User: Here is the target, bacterial ribosome-binding factor A: METQRQKKISSLIQKEVANLISADLRRGGSKNLVISVTQARVSPDLSLCKIYLSIFPSKVSSENLSLIQSNAPRIKHDLSGVLKNHLRKVPELAFFLDDSLDYIDSVEDSIQNPDNPIRG

And the starting design, an 88-residue minibinder: SKEEREELREMTRMIRRYLRNARRMYRERDDDEDDNEVVQNFIRTLIRLINMAIDHAEEGDVSPEVIRMLKRRLKKARKLLDKVKAEQ

Modelled complex:
């Protein structure tokens, strides 16, 4: 169960990481690459933040996830300046692909095709 | 071409997922300024994806029905963004 402080910190990190990624994409000239931060969840002790990404096109999602993960220390550093009035210490960052968007699509397919099992 | 049609299908699926997720984020948001900015930024990304899909479709031999569907989704996304802005 998230505390109000965890929720506030998660929203701040989600906002700022999205801005940092967007700026990097613009600087790199990536016109057909879309990366969204769909969720950020900070741990109760504020030491770790899990960041979930949706990446289009999907064929480059693993490559871009790995690139973002390798840049986690730089992203953490950039966050420290933005968050200094909110946090004494910026959490460690871990990045994942957001599978929840795919699950939602699978459930819709099951409804249209009654032979498929439906997940509860 | 095959690759162009496949990419457009992926864009269309992604747009549907993003629109559904944008509605969920809108329902679940707090009255917090950071959370409102997160929702608005996600919807702006959805709008960008839809515009990319329209451009891609207009460059190819895509049926007018697909382009009309994309424009309807663009209108829905813009209306949702306006709602979030009005409720700040």

How does it sit?

Expert: Two helices make the contact. On helix 1, E10, M11 and M14 gather around the target's F56, joined by L49 and M52 from helix 2, while R16, R17 and R20 pair with target carboxylates. On helix 2, D34 and E37 meet the target's K8 and K15. All structures and binding outcomes here come from a prediction model, not from measurement.

User: The first trial changes the binder's E7, which grazes the target's F56. With E7->N, is predicted binding tightened or loosened?

Expert: Seemingly neither. Asparagine also just brushes F56, so the position probably contributes little. The starting design remains the running best.

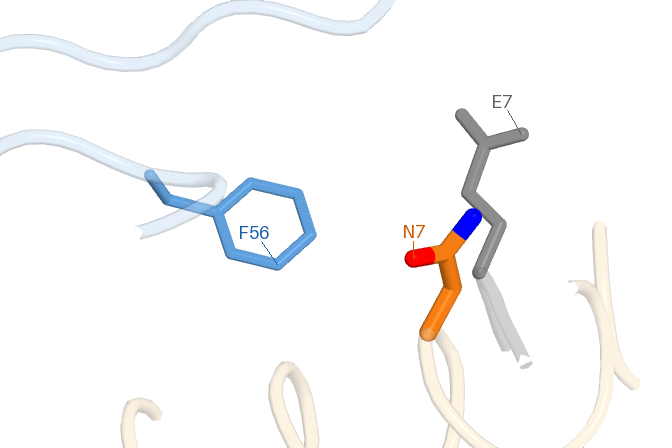
E7->N beside the target's F56, with the old side chain gray, the new one orange and target residues blue. Here and below, any dashes link polar atoms that lie close in one sampled model; some don't hold up in repeat predictions, and the text doesn't count them.

User: R16 forms a salt bridge with the target's D105. How does E7->Q + R16->H change predicted affinity?

Expert: Probably leaves it unchanged. Q7 still grazes F56 and H16 has no lasting contact, so that bridge appears dispensable. Neither change is kept.

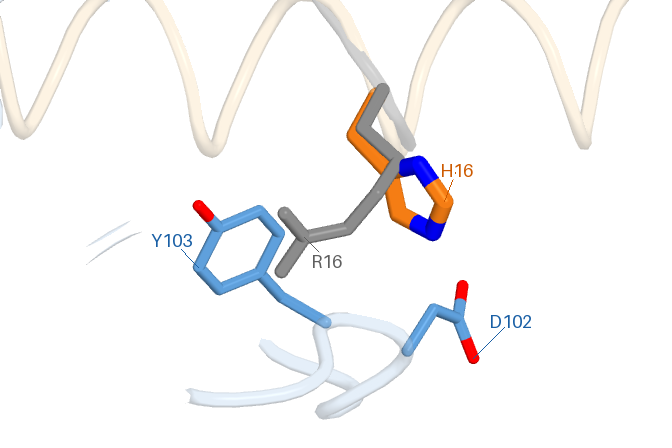
R16->H near the target's D102 and Y103, with the old binder overlaid on the new pose.

User: R17 bridges to the target's D102 and D105. Compare R17->K with the running best: which is predicted to bind more tightly?

Expert: The R17->K variant, which becomes the running best. Lysine keeps the D102 bridge and lies against the target's L101 and D105, while the binder's R16 gains a bridge to D109. A slimmer cation may fit this acidic patch better.

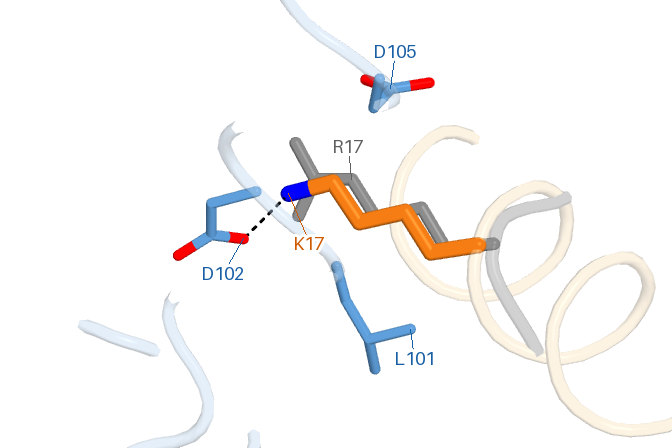
R17->K with the target's L101, D102 and D105.

User: D34 pairs with the target's K8 and K15 and touches S11. Does D34->E favour binding or disfavour it?

Expert: Disfavours it, in the model. The binder shifts, and E34 touches the target's L12 but loses both salt bridges. The extra methylene probably carries the charge out of position.

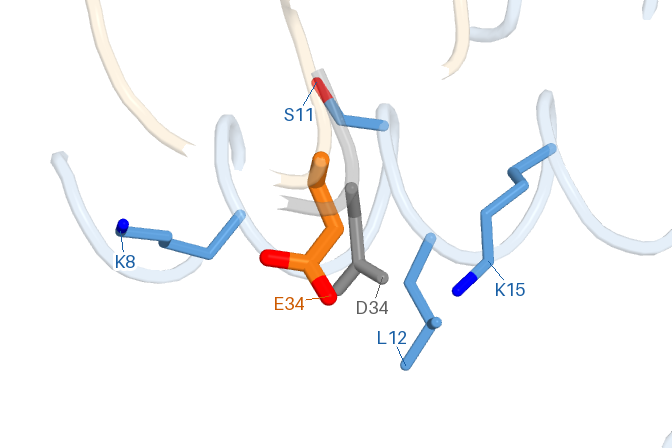
D34->E with the target's K8, S11, L12 and K15.

User: Y18 hydrogen-bonds to the target's S36 and S54, while E65, on helix 3, is out of contact. Is Y18->N + E65->K a stronger binder?

Expert: Yes, it is predicted to be stronger, and both changes are carried forward. N18 keeps the S54 hydrogen bond, and K65 remains out of contact. The binder resettles, bringing E7, E10 and M14 against the target's F56, S58 and I55, respectively. Removing the bulky ring may let helix 1 sit closer, though neither change is tested alone.

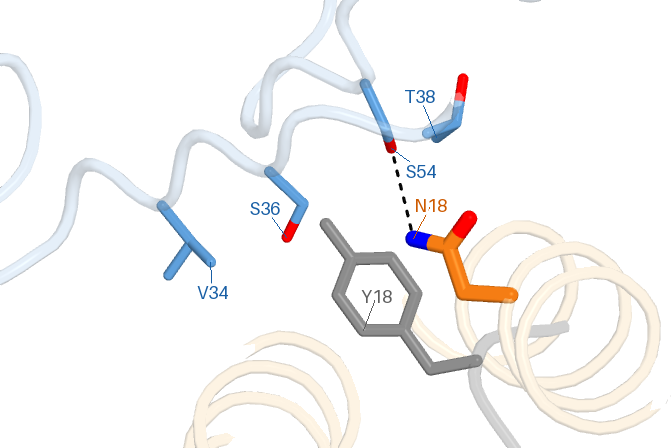
Y18->N with the target's V34, S36, T38 and S54.

User: E10 lies along the target's F56, P57 and S58, hydrogen-bonding to the serine's side chain and backbone. N41 skims the target's N19. Say whether E10->L + N41->E raises predicted binding.

Expert: It doesn't; it lowers it sharply. The binder moves, leaving L10 only glancing off S58 and E41 off the target's S22. Leucine's side chain cannot make those hydrogen bonds, a plausible cause, but N41->E may share the blame.

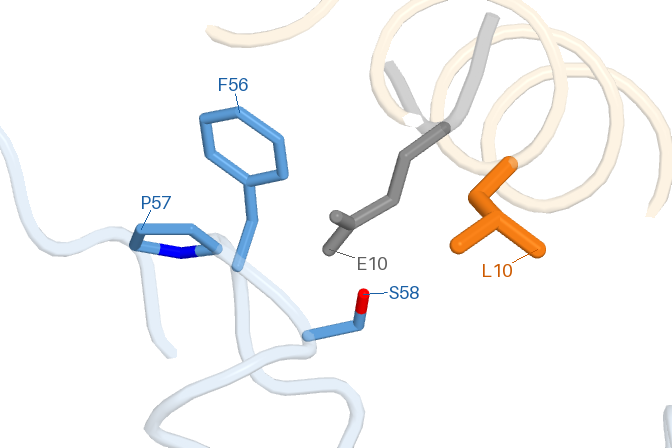
E10->L with the target's F56, P57 and S58.

User: K17 now bridges to the target's D102 and hydrogen-bonds to the backbone of D98. With K17->P, is predicted binding tightened or loosened?

Expert: Greatly loosened, by the look of it. The model cannot place the binder reliably. Proline removes the charge and probably disrupts helix 1.

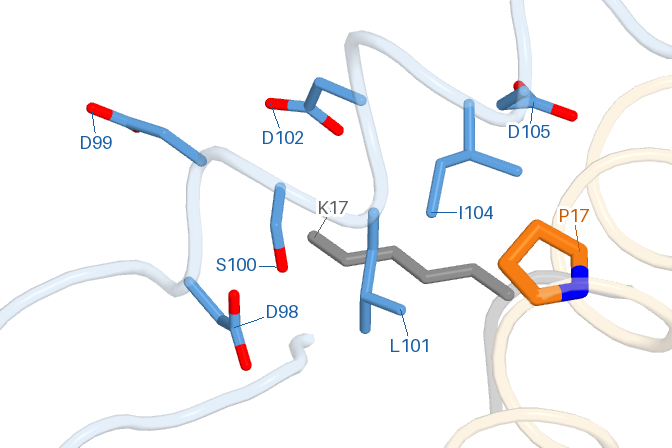
K17->P with the target's D98 to D102, I104 and D105.

User: L49 rests against the target's F56. How does L49->K change predicted affinity?

Expert: Probably lowers it. The binder docks differently, with K49 reaching the target's T38, D98 and S100. Even a new salt bridge to D98 apparently cannot replace the hydrophobic contact with F56.

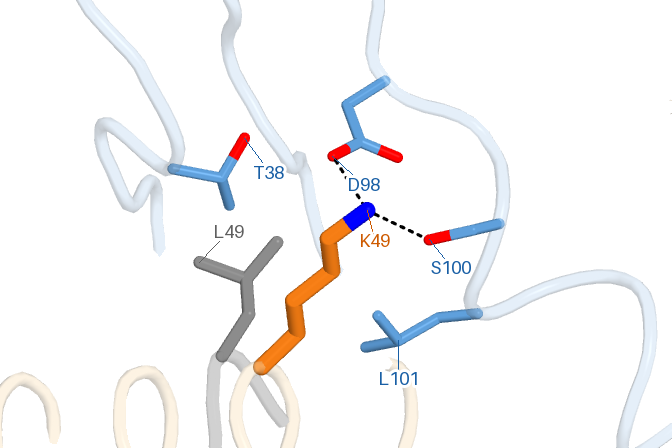
L49->K with the target's T38, D98, S100 and L101, with the old binder overlaid on the new pose.

User: D35 hydrogen-bonds to the target's S11, and V38 nestles against its Q14 and K15. Compare D35->K + V38->Y with the running best: which should bind more tightly?

Expert: The running best, by prediction. K35 loses the hydrogen bond, and Y38 spreads across S11, Q14 and K15. A positive charge near the target's lysines could hurt, as could the larger ring; this trial cannot separate them.

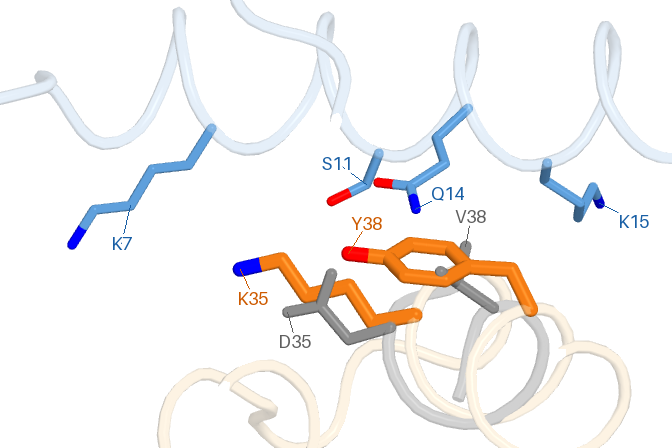
D35->K + V38->Y with the target's K7, S11, Q14 and K15.

User: At that same contact with Q14 and K15, does V38->H alone favour binding or disfavour it?

Expert: Disfavours it, the model suggests. Histidine touches both residues, but the binder shifts and its D34 loses the bridge to the target's K8. Together with the tyrosine result, this suggests there is little room for a ring.

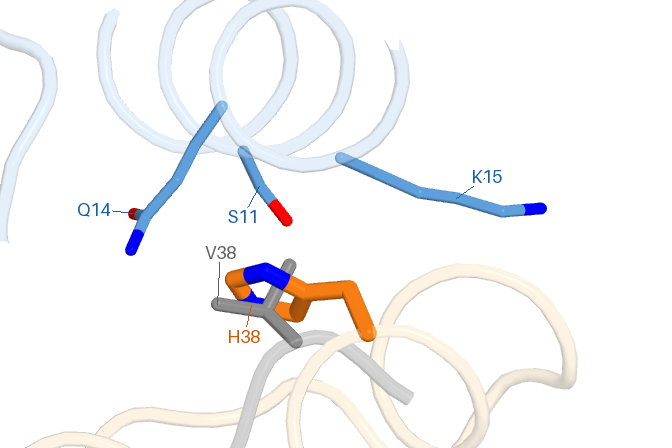
V38->H with the target's S11, Q14 and K15.

User: R24 hydrogen-bonds to the backbone of the target's T38. Is R24->N a stronger binder?

Expert: No, it is predicted to be weaker. N24 loses touch with the target, probably because it is too short. The binder's N18 and N21 also let go of S54 and T38, so arginine may steady this stretch.

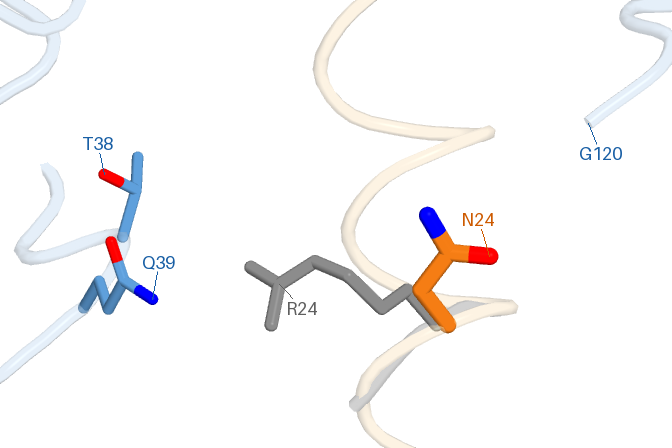
R24->N with the target's T38, Q39 and G120.

User: F42 covers the target's S36, V37 and T38. Say whether F42->L raises predicted binding.

Expert: It doesn't; it lowers it. Leucine only skims that strand, and the binder shifts. Despite new hydrogen bonds elsewhere, the broad ring seems to be missed.

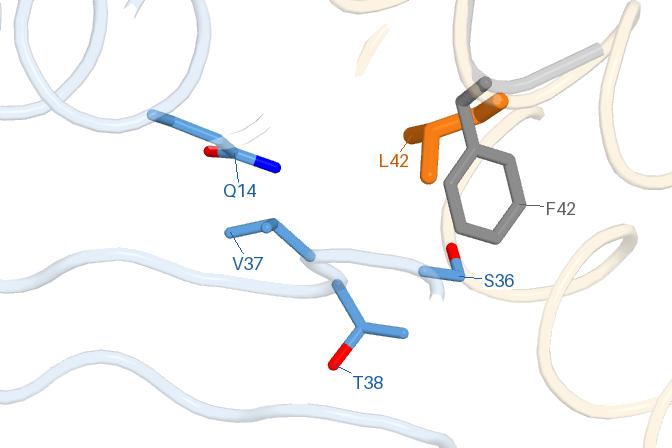
F42->L with the target's Q14, S36, V37 and T38.

User: S63 sits in a binder loop with no lasting target contact. With S63->K, is predicted binding tightened or loosened?

Expert: Tightened, by the look of it, giving a new running best. The binder adjusts and K63 reaches the target's P114. Lysine's long aliphatic stem may extend the interface by leaning on the proline ring.

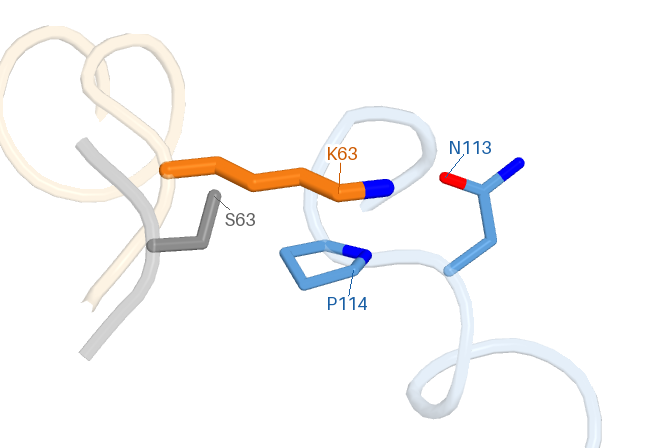
S63->K with the target's N113 and P114.

User: In the running best, E7 rests against the target's F56 and R48 has no stable partner. How does E7->I + R48->Y change predicted affinity?

Expert: Probably leaves it unchanged, and neither is kept. Y48 hydrogen-bonds to the backbone of the target's K31 and touches V34, but the binder's M52 loses V34 and I7 only grazes F56. Gains and losses may cancel.

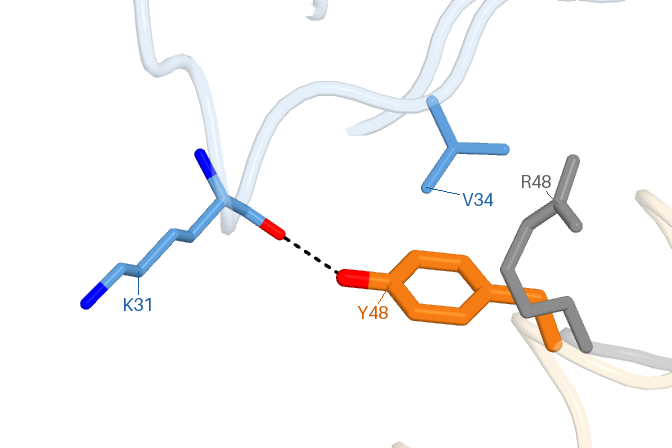
R48->Y with the target's K31 and V34.

User: E37 forms a salt bridge with the target's K15. Compare E37->G with the running best: which is expected to bind more tightly?

Expert: The running best, in the model. Glycine keeps only a trace of contact with K15. It gives up the bridge and may loosen helix 2, and new contacts elsewhere apparently do not compensate.

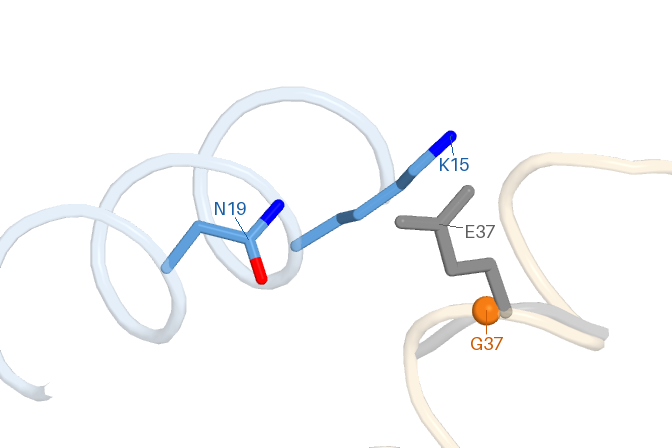
E37->G with the target's K15 and N19.

User: R9 touches the target's E108, and N41 skims its N19. Does R9->M + N41->V favour predicted binding or disfavour it?

Expert: Neither, it seems, so they are not kept. M9 finds the target's I118 instead, and V41 brushes A18 and N19. Both positions look peripheral.

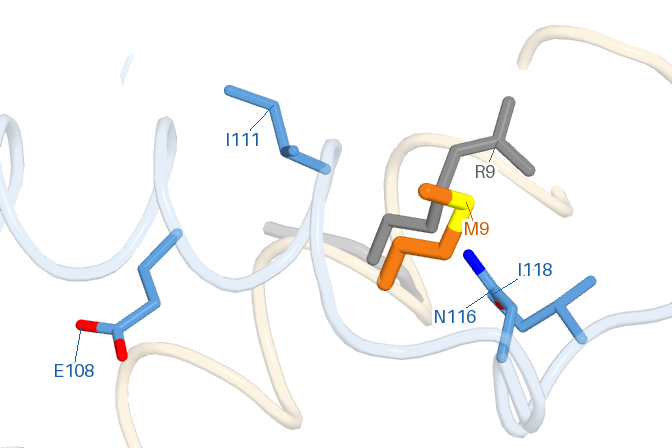
R9->M with the target's E108, I111, N116 and I118.

User: Which design is best overall?

Expert: The one carrying R17->K + Y18->N + S63->K + E65->K. It is predicted to bind far better than the start, with a confidently modelled interface.

Its sequence: SKEEREELREMTRMIRKNLRNARRMYRERDDDEDDNEVVQNFIRTLIRLINMAIDHAEEGDVKPKVIRMLKRRLKKARKLLDKVKAEQ

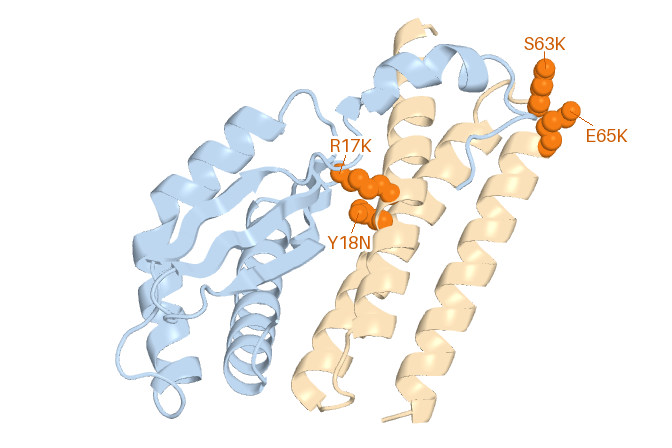
The final complex, with the target pale blue, the binder pale orange and side chains that differ from the start as orange spheres.

User: What does this target want from a binder?

Expert: The predictions favour hydrophobic cover for the target's F56, supplied by the binder's M11, M14, L49 and M52, with E10 hydrogen-bonding to the neighbouring S58. Along the target's strands, they favour the broad ring of F42, the long reach of R24 and, less certainly, a small polar residue at 18. The target's lysine-rich helix suits a short carboxylate at binder position 34, glutamate at 37 and compact valine at 38. Lysine is favoured at 17, near the target's D98 and L101, and at 63, against P114.

Binder positions 7, 9, 16 and 48 look tolerant. The predictions argue against proline at 17, glycine at 37, lysine at 49, rings at 38, a longer side chain at 34 and smaller ones at 24 or 42.